# Side-chain replacements in a minibinder for a MarR-type protein

The target was an HTH marR-type domain-containing protein from the Terrabacteria group.

Target sequence: MPLTVVRREHAHLYARQPRSAAAKTAVDALLRLQHAEEQQIEAARVETGLTKNESLALRYLLQAHRDQRPMGPKDLAVMLSVSNASVTKLVDGLVASGDLVRAAHPTDRRQQVLEPTDQAAAKIGASYASFHEAVVRVLDGLSDDENEVLTTTLSAIVDALANGSPAPVDEYTVPADAD

Starting binder sequence: MTIFNKFYDLFMGARLAARDGLKKAKTDEQKARIKHVESFVVGQYQNFFYLYSFYGPNAGEPDIKAFFERQFRDFKRLVKRLDDVIAEVAEENN

In silico complex, binder last:
Amino acid sequence: MPLTVVRREHAHLYARQPRSAAAKTAVDALLRLQHAEEQQIEAARVETGLTKNESLALRYLLQAHRDQRPMGPKDLAVMLSVSNASVTKLVDGLVASGDLVRAAHPTDRRQQVLEPTDQAAAKIGASYASFHEAVVRVLDGLSDDENEVLTTTLSAIVDALANGSPAPVDEYTVPADAD
Amino acid sequence: MTIFNKFYDLFMGARLAARDGLKKAKTDEQKARIKHVESFVVGQYQNFFYLYSFYGPNAGEPDIKAFFERQFRDFKRLVKRLDDVIAEVAEENN
């Protein structure tokens, strides 16, 4: 008889074994993709010198600039879920590195907006172009049916991780025990 | 209102709601439930942001517009799940 001690220590890992060799291969491919993405992020960090929050802040600011939506330190603090003091330190560092400039709000000069520089745009542009190109090139080689299966499968996994159940298509309607 | 602004406004509202819900949560388990769903809201916004940065100038093209409208419906559903968890935690504390 197998020992329950082994099942207890690793119950989640062993109890959810993939059913087939093909499913085991798919799990391995998902884990390898995760590792490849992590390595791309680390390579960008090394190349640009930006931390995760600095990179994210600049991405938000660059897009807000493109869409003509002023964004200040308070907006950034909410978006990053960090304190105002942490944003001030982050912004001071990016200004010192030449990646940001502080400016007056276009309609309220007493408010501050953050303007990314051309240097910031170059750093962010370089940091994710190769990953995006590789993904697009591979997916463009798939049929519409293959891409649909991929989309459905990955979406189902994400939904299971978020709350453990699929949701209705149009709007999430909590089952009868929602209050 | 542009698809960028729709995502931005909904995301900002979700971040503020989660922050308020975390201040009112009484136990580590309640906080973990809110943070768990919020992490997926953040991830979906970042995915939108990544894709939009490649299609933004072309967001008005019919196929691209339809694609982002589907993404936005999914995002609304995820934010609704976050709001529901926040409400559940608040009810447990009554």

All structures and effects described here were predicted by computation, and none was tested by experiment.

## Step 1: His36Ile

His36, on the binder's second helix, hydrogen-bonded to the backbone of target Leu161. Were His36Ile adopted, the prediction ran, the target would be held about equally tightly.

Isoleucine, whose side chain cannot form such a bond, found no lasting contact, so the bond probably contributed little. The starting design remained the current lead.

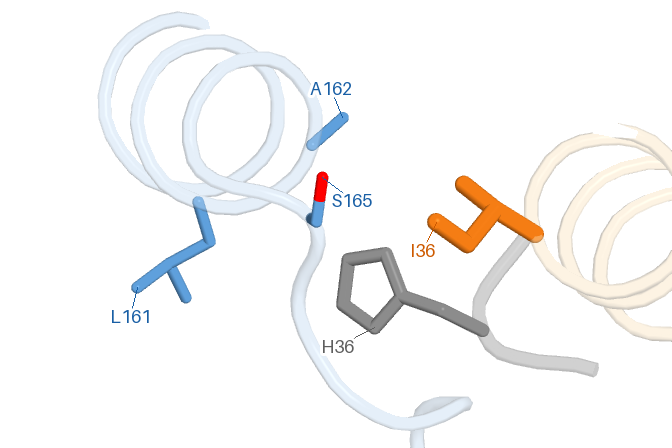
His36Ile, with the old side chain in gray, the new one in orange, and target Leu161, Ala162 and Ser165 in blue. These views use one predicted model apiece and draw its polar contacts as dashes; the description keeps to bonds found in a majority of the models.

## Step 2: Phe49Arg

Phe49, also on the second helix, lay against target Arg59, Tyr60 and Gln63. Phe49Arg left the predicted affinity essentially unchanged and was not kept.

Arginine stayed against target Tyr60 and Gln63 and hydrogen-bonded to the backbone of Tyr60. New polar contacts may have compensated for the lost ring.

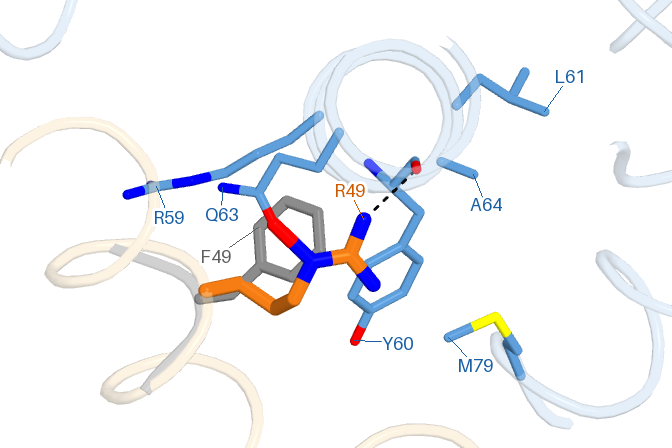
Phe49Arg with target Arg59, Tyr60 and Gln63.

## Step 3: Tyr8Arg/Arg19Asn

On the binder's first helix, Tyr8 rested on target Arg69, Met71 and Met79, while Arg19 grazed target Val78. The predicted effect of Tyr8Arg/Arg19Asn was that binding became neither stronger nor weaker, and the current lead stood.

Arg8 lost target Met79 and hydrogen-bonded to the backbone of target Arg69, a gain perhaps offset by bringing like charges together. Binder Asn19 made no stable contact.

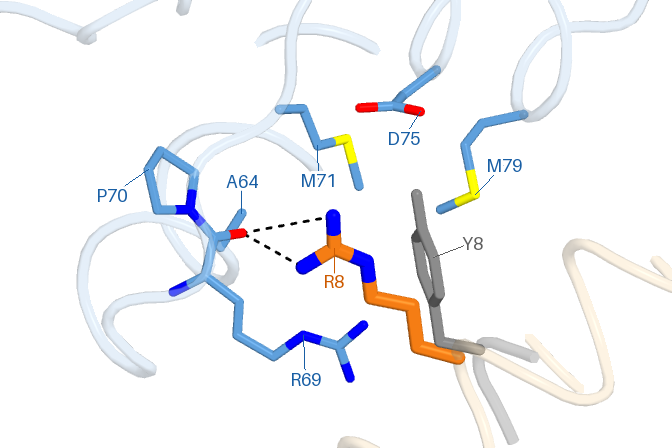
Tyr8Arg with target Arg69, Met71 and Met79.

## Step 4: Asn5Tyr/Tyr50Phe

Binder Asn5 hydrogen-bonded to target Arg69; Tyr50, on the second helix, touched target Tyr128 and hydrogen-bonded to His132. As a variant of the current lead, Asn5Tyr/Tyr50Phe was modelled as a similarly effective binder and was set aside.

Both new rings kept those neighbours without the hydrogen bonds. Binder Tyr55 formed a bond to target His132, possibly standing in for the missing hydroxyl.

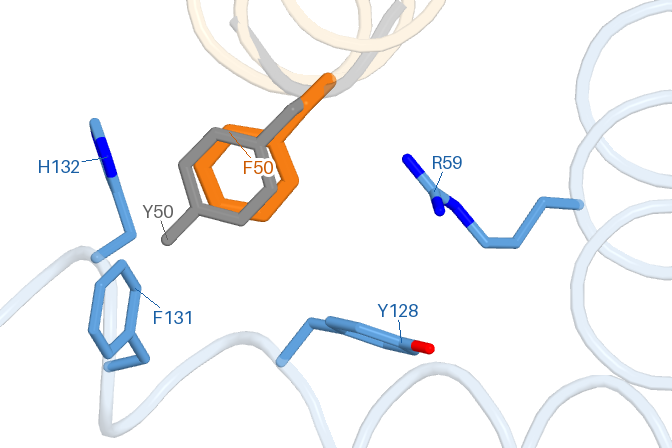
Tyr50Phe with target Tyr128, Phe131 and His132.

## Step 5: Tyr8Asn/Phe40Ala

Binder Tyr8 met target Arg69, Met71 and Met79, and Phe40, on the second helix, covered target Val158, Leu161 and Ala162. With Tyr8Asn/Phe40Ala in place, the target was expected to be held about as tightly as before. Neither replacement was retained.

Asn8 reached only target Arg69, Ala40 fell out of contact, and binder His36 lost its hydrogen bond. The contacts did not explain why so much loss was tolerated.

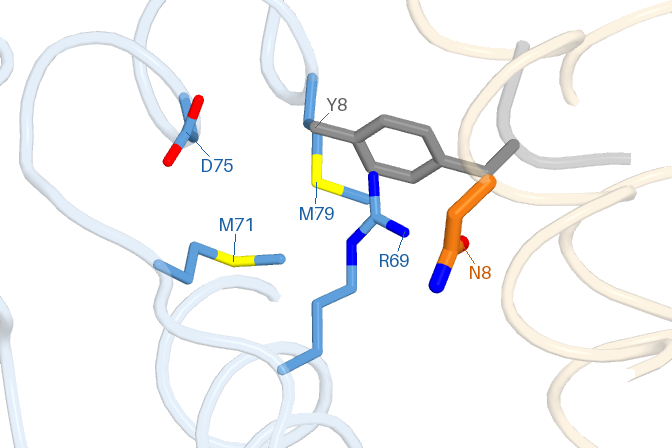
Tyr8Asn with target Arg69, Met71 and Met79.

## Step 6: Arg15Tyr/Asp84Leu

Arg15, on the binder's first helix, leaned on target Val78, whereas Asp84, on the third, had no regular partner in the target. Arg15Tyr/Asp84Leu kept the computed affinity about level and was not carried forward.

Tyrosine still met target Val78, and leucine stayed out of the interface. A ring apparently served against valine about as well as arginine's hydrocarbon stem.

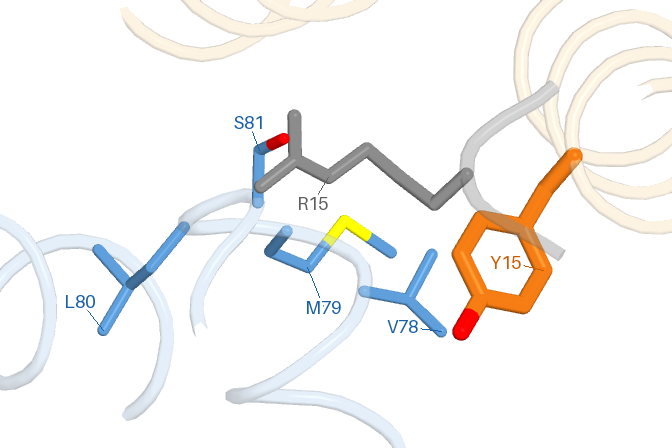
Arg15Tyr with target Val78, Met79 and Ser81.

## Step 7: Arg15Lys/Phe40Glu

Binder Arg15 bordered target Val78, and binder Phe40 covered the nonpolar patch around target Leu161. Binding was predicted to become neither stronger nor weaker with Arg15Lys/Phe40Glu, so the current lead stayed.

Lys15 touched target Val78 and Met79 and hydrogen-bonded to Ser81, while Glu40 only brushed target Ala162. Together with step 5, this suggested that the Phe40 ring was dispensable.

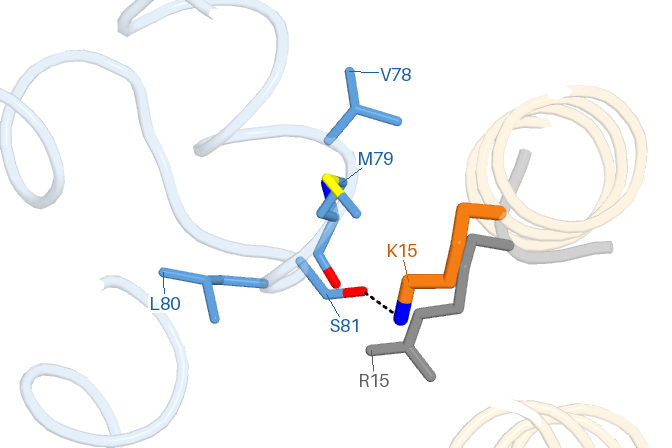
Arg15Lys with target Val78, Met79 and Ser81.

## Step 8: Asp9Val

Asp9, on the binder's first helix, formed a salt bridge with target Arg69. The Asp9Val variant was computed to bind about as well as the current lead and was not adopted.

Valine made no persistent contact. The bridge may have been worth little, as is common when water competes for both charges.

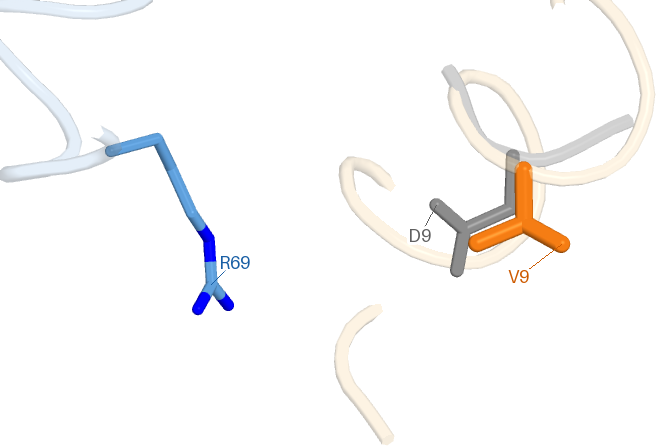
Asp9Val with target Arg69.

## Step 9: Tyr8Ile/Arg81Ile

Binder Tyr8 sat against target Arg69, Met71 and Met79; Arg81, on the third helix, formed a salt bridge with target Asp159 and touched Asn163. Had Tyr8Ile/Arg81Ile been adopted, the predicted hold on the target would have been much the same.

Ile8 preserved the tyrosine's contacts, while Ile81 disengaged from the target. This salt bridge, too, appeared inessential.

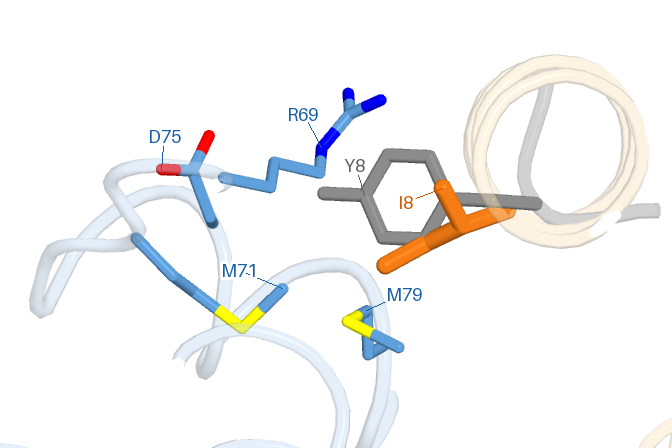
Tyr8Ile with target Arg69, Met71 and Met79.

## Step 10: Phe11Tyr

Phe11, on the binder's first helix, adjoined target Met79. Phe11Tyr made no clear difference to the modelled affinity, and the starting design remained the current lead.

The ring still met target Met79, and its new hydroxyl gained no hydrogen bond to the target. Binder Tyr52 lost contact with target Asp67, seemingly at little cost.

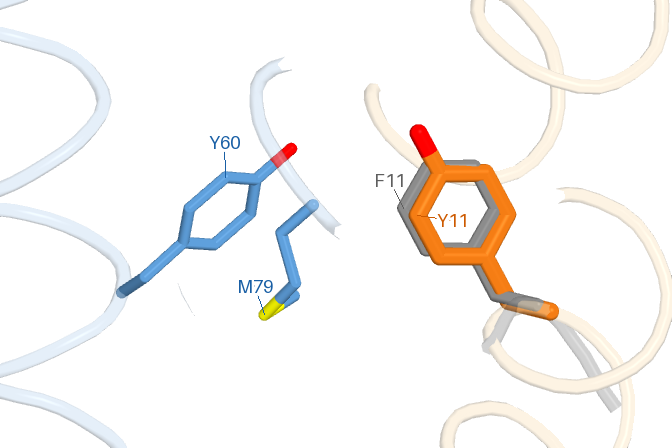
Phe11Tyr with target Tyr60 and Met79.

## Step 11: Tyr8Phe

Binder Tyr8 lay among target Arg69, Met71 and Met79. The expected effect of Tyr8Phe was stronger binding, and this variant became the current lead.

Phenylalanine touched the same residues, so the contacts alone did not explain the gain. Plausibly a ring suited the methionines and the flat face of arginine, while tyrosine's hydroxyl had been costly to withdraw from water. That would fit the earlier variants with arginine, asparagine and isoleucine, which lacked the ring and gained nothing, although each carried a second replacement.

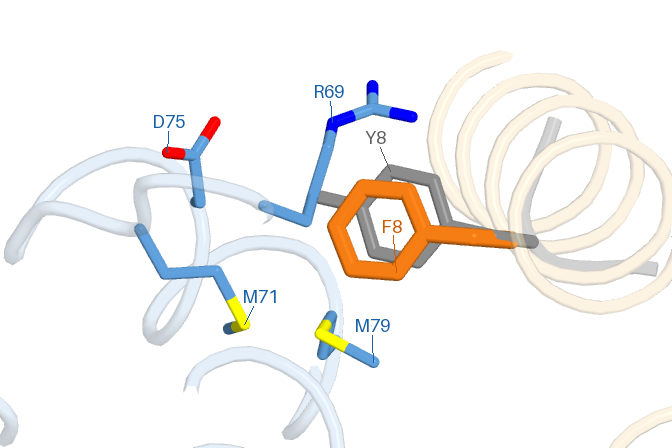
Tyr8Phe with target Arg69, Met71 and Met79.

## Step 12: Met12Tyr/Ser53Trp

Met12, on the binder's first helix, contacted target Asp75, Val78 and Met79, while Ser53, on the second, skimmed target Gln63 and Arg66. As a variant of the current lead, Met12Tyr/Ser53Trp was predicted to be a stronger binder, and both replacements were carried forward.

Tyr12 kept methionine's neighbours and added a hydrogen bond to target Asp75. Trp53 reached target Leu62, Gly125 and Tyr128, where glycine's lack of a side chain probably left room for the broad indole. Either replacement, or both, could have produced the gain.

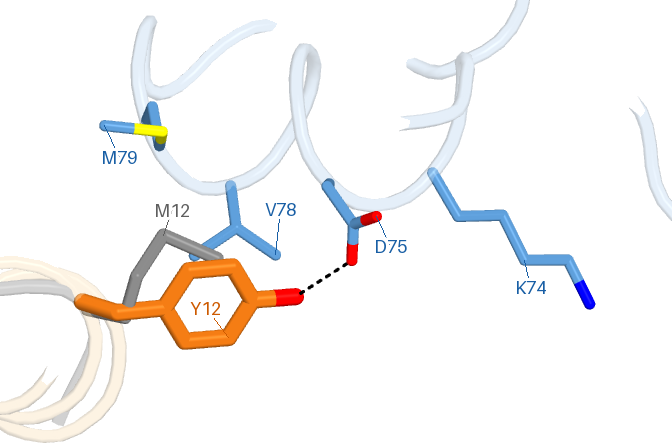
Met12Tyr with target Asp75, Val78 and Met79.

## Step 13: Phe8Asp/Ala32Arg

Binder Phe8 rested on target Arg69, Met71 and Met79, and Ala32, on the second helix, had no consistent target contact. Were Phe8Asp/Ala32Arg adopted, the target would be held more weakly, according to the prediction. The current lead was kept.

Asp8 lost the ring's contacts and sat near the like charge of target Asp67, and binder Phe4 came away from target Gln63, Ala64 and Asp67. Since binder Arg32 stayed out of contact, aspartate was the likelier cause, though it was not examined alone.

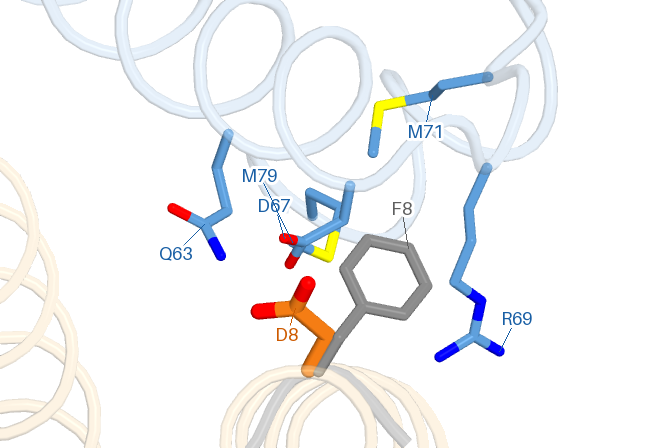
Phe8Asp with target Asp67, Arg69, Met71 and Met79.

## Step 14: Tyr45Ile/Phe49Lys

On the binder's second helix, Tyr45 pressed against target Tyr60 and Met79, and Phe49 by now touched target Arg59, Gln63 and Tyr128. Tyr45Ile/Phe49Lys sharply lowered the predicted affinity and was discarded.

Ile45 scarcely reached target Tyr60, which was also the only partner left to Lys49, and binder Gln46 lost target Leu56. Removing rings a helical turn apart probably hollowed out this part of the interface, and lysine may have been poorly suited to a site near target Arg59. Their separate shares remained unknown, particularly as a positive charge at position 49 had been tolerated in step 2.

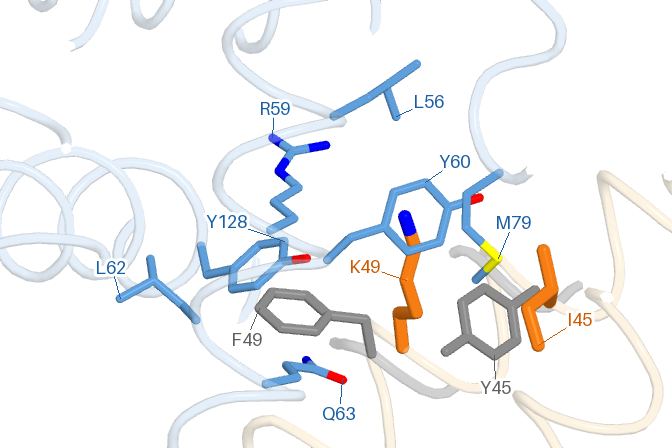
Tyr45Ile/Phe49Lys with target Arg59, Tyr60, Gln63, Met79 and Tyr128.

## Step 15: Phe49Leu

Binder Phe49 lay against target Arg59, Gln63 and Tyr128, sharing the last with binder Trp53. The predicted effect of Phe49Leu was much stronger binding, and it was adopted.

Leucine contacted target Arg59, Tyr60 and Gln63, and binder Tyr55 settled against target His132. A smaller, still nonpolar side chain may have fitted better beside the bulky Trp53, restoring the contact with target Tyr60 without introducing a charge. Leucine was not examined without the tryptophan, so this coupling remained an inference.

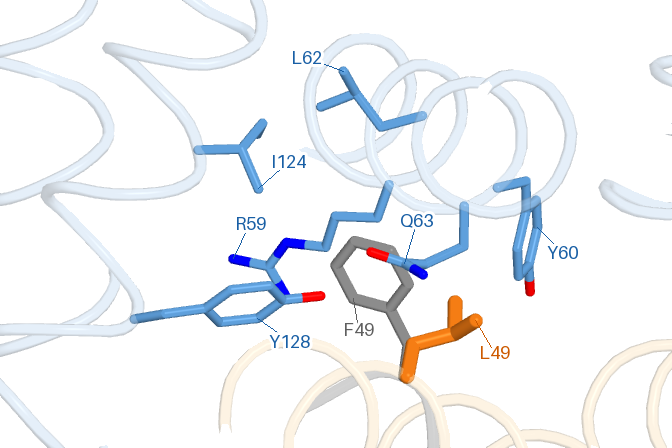
Phe49Leu with target Arg59, Tyr60, Gln63 and Tyr128.

## Tyr8Phe/Met12Tyr/Phe49Leu/Ser53Trp

The best design of the series combined these four replacements and was predicted to bind far more strongly than the starting design, with a confidently modelled interface.

Final binder sequence: MTIFNKFFDLFYGARLAARDGLKKAKTDEQKARIKHVESFVVGQYQNFLYLYWFYGPNAGEPDIKAFFERQFRDFKRLVKRLDDVIAEVAEENN

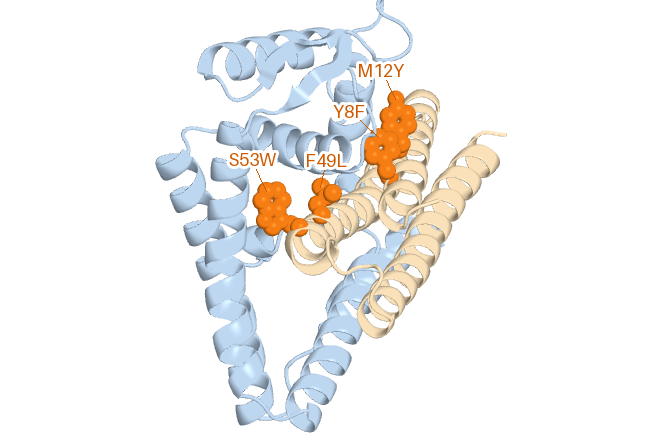
The final complex, with the target pale blue, the binder pale orange and the replaced side chains as orange spheres.

## What the predictions favored

The predictions favored close nonpolar packing from the binder's first two helices. On the first, this meant phenylalanine at position 8 against target Arg69, Met71 and Met79. On the second, it meant leucine at 49 against target Arg59, Tyr60 and Gln63, with tyrosine retained at 45. Tyrosine at 12, hydrogen-bonded to target Asp75, and tryptophan at 53, lying over target Gly125, were favored as a pair.

The binder's salt bridges from Asp9 and Arg81, the hydrogen bond from His36 and the ring of Phe40 appeared less important, and position 15 accepted arginine, lysine or tyrosine. The changes to avoid, each judged from paired replacements, were an acidic residue at binder position 8, near target Asp67, and a smaller side chain at 45 combined with lysine at 49.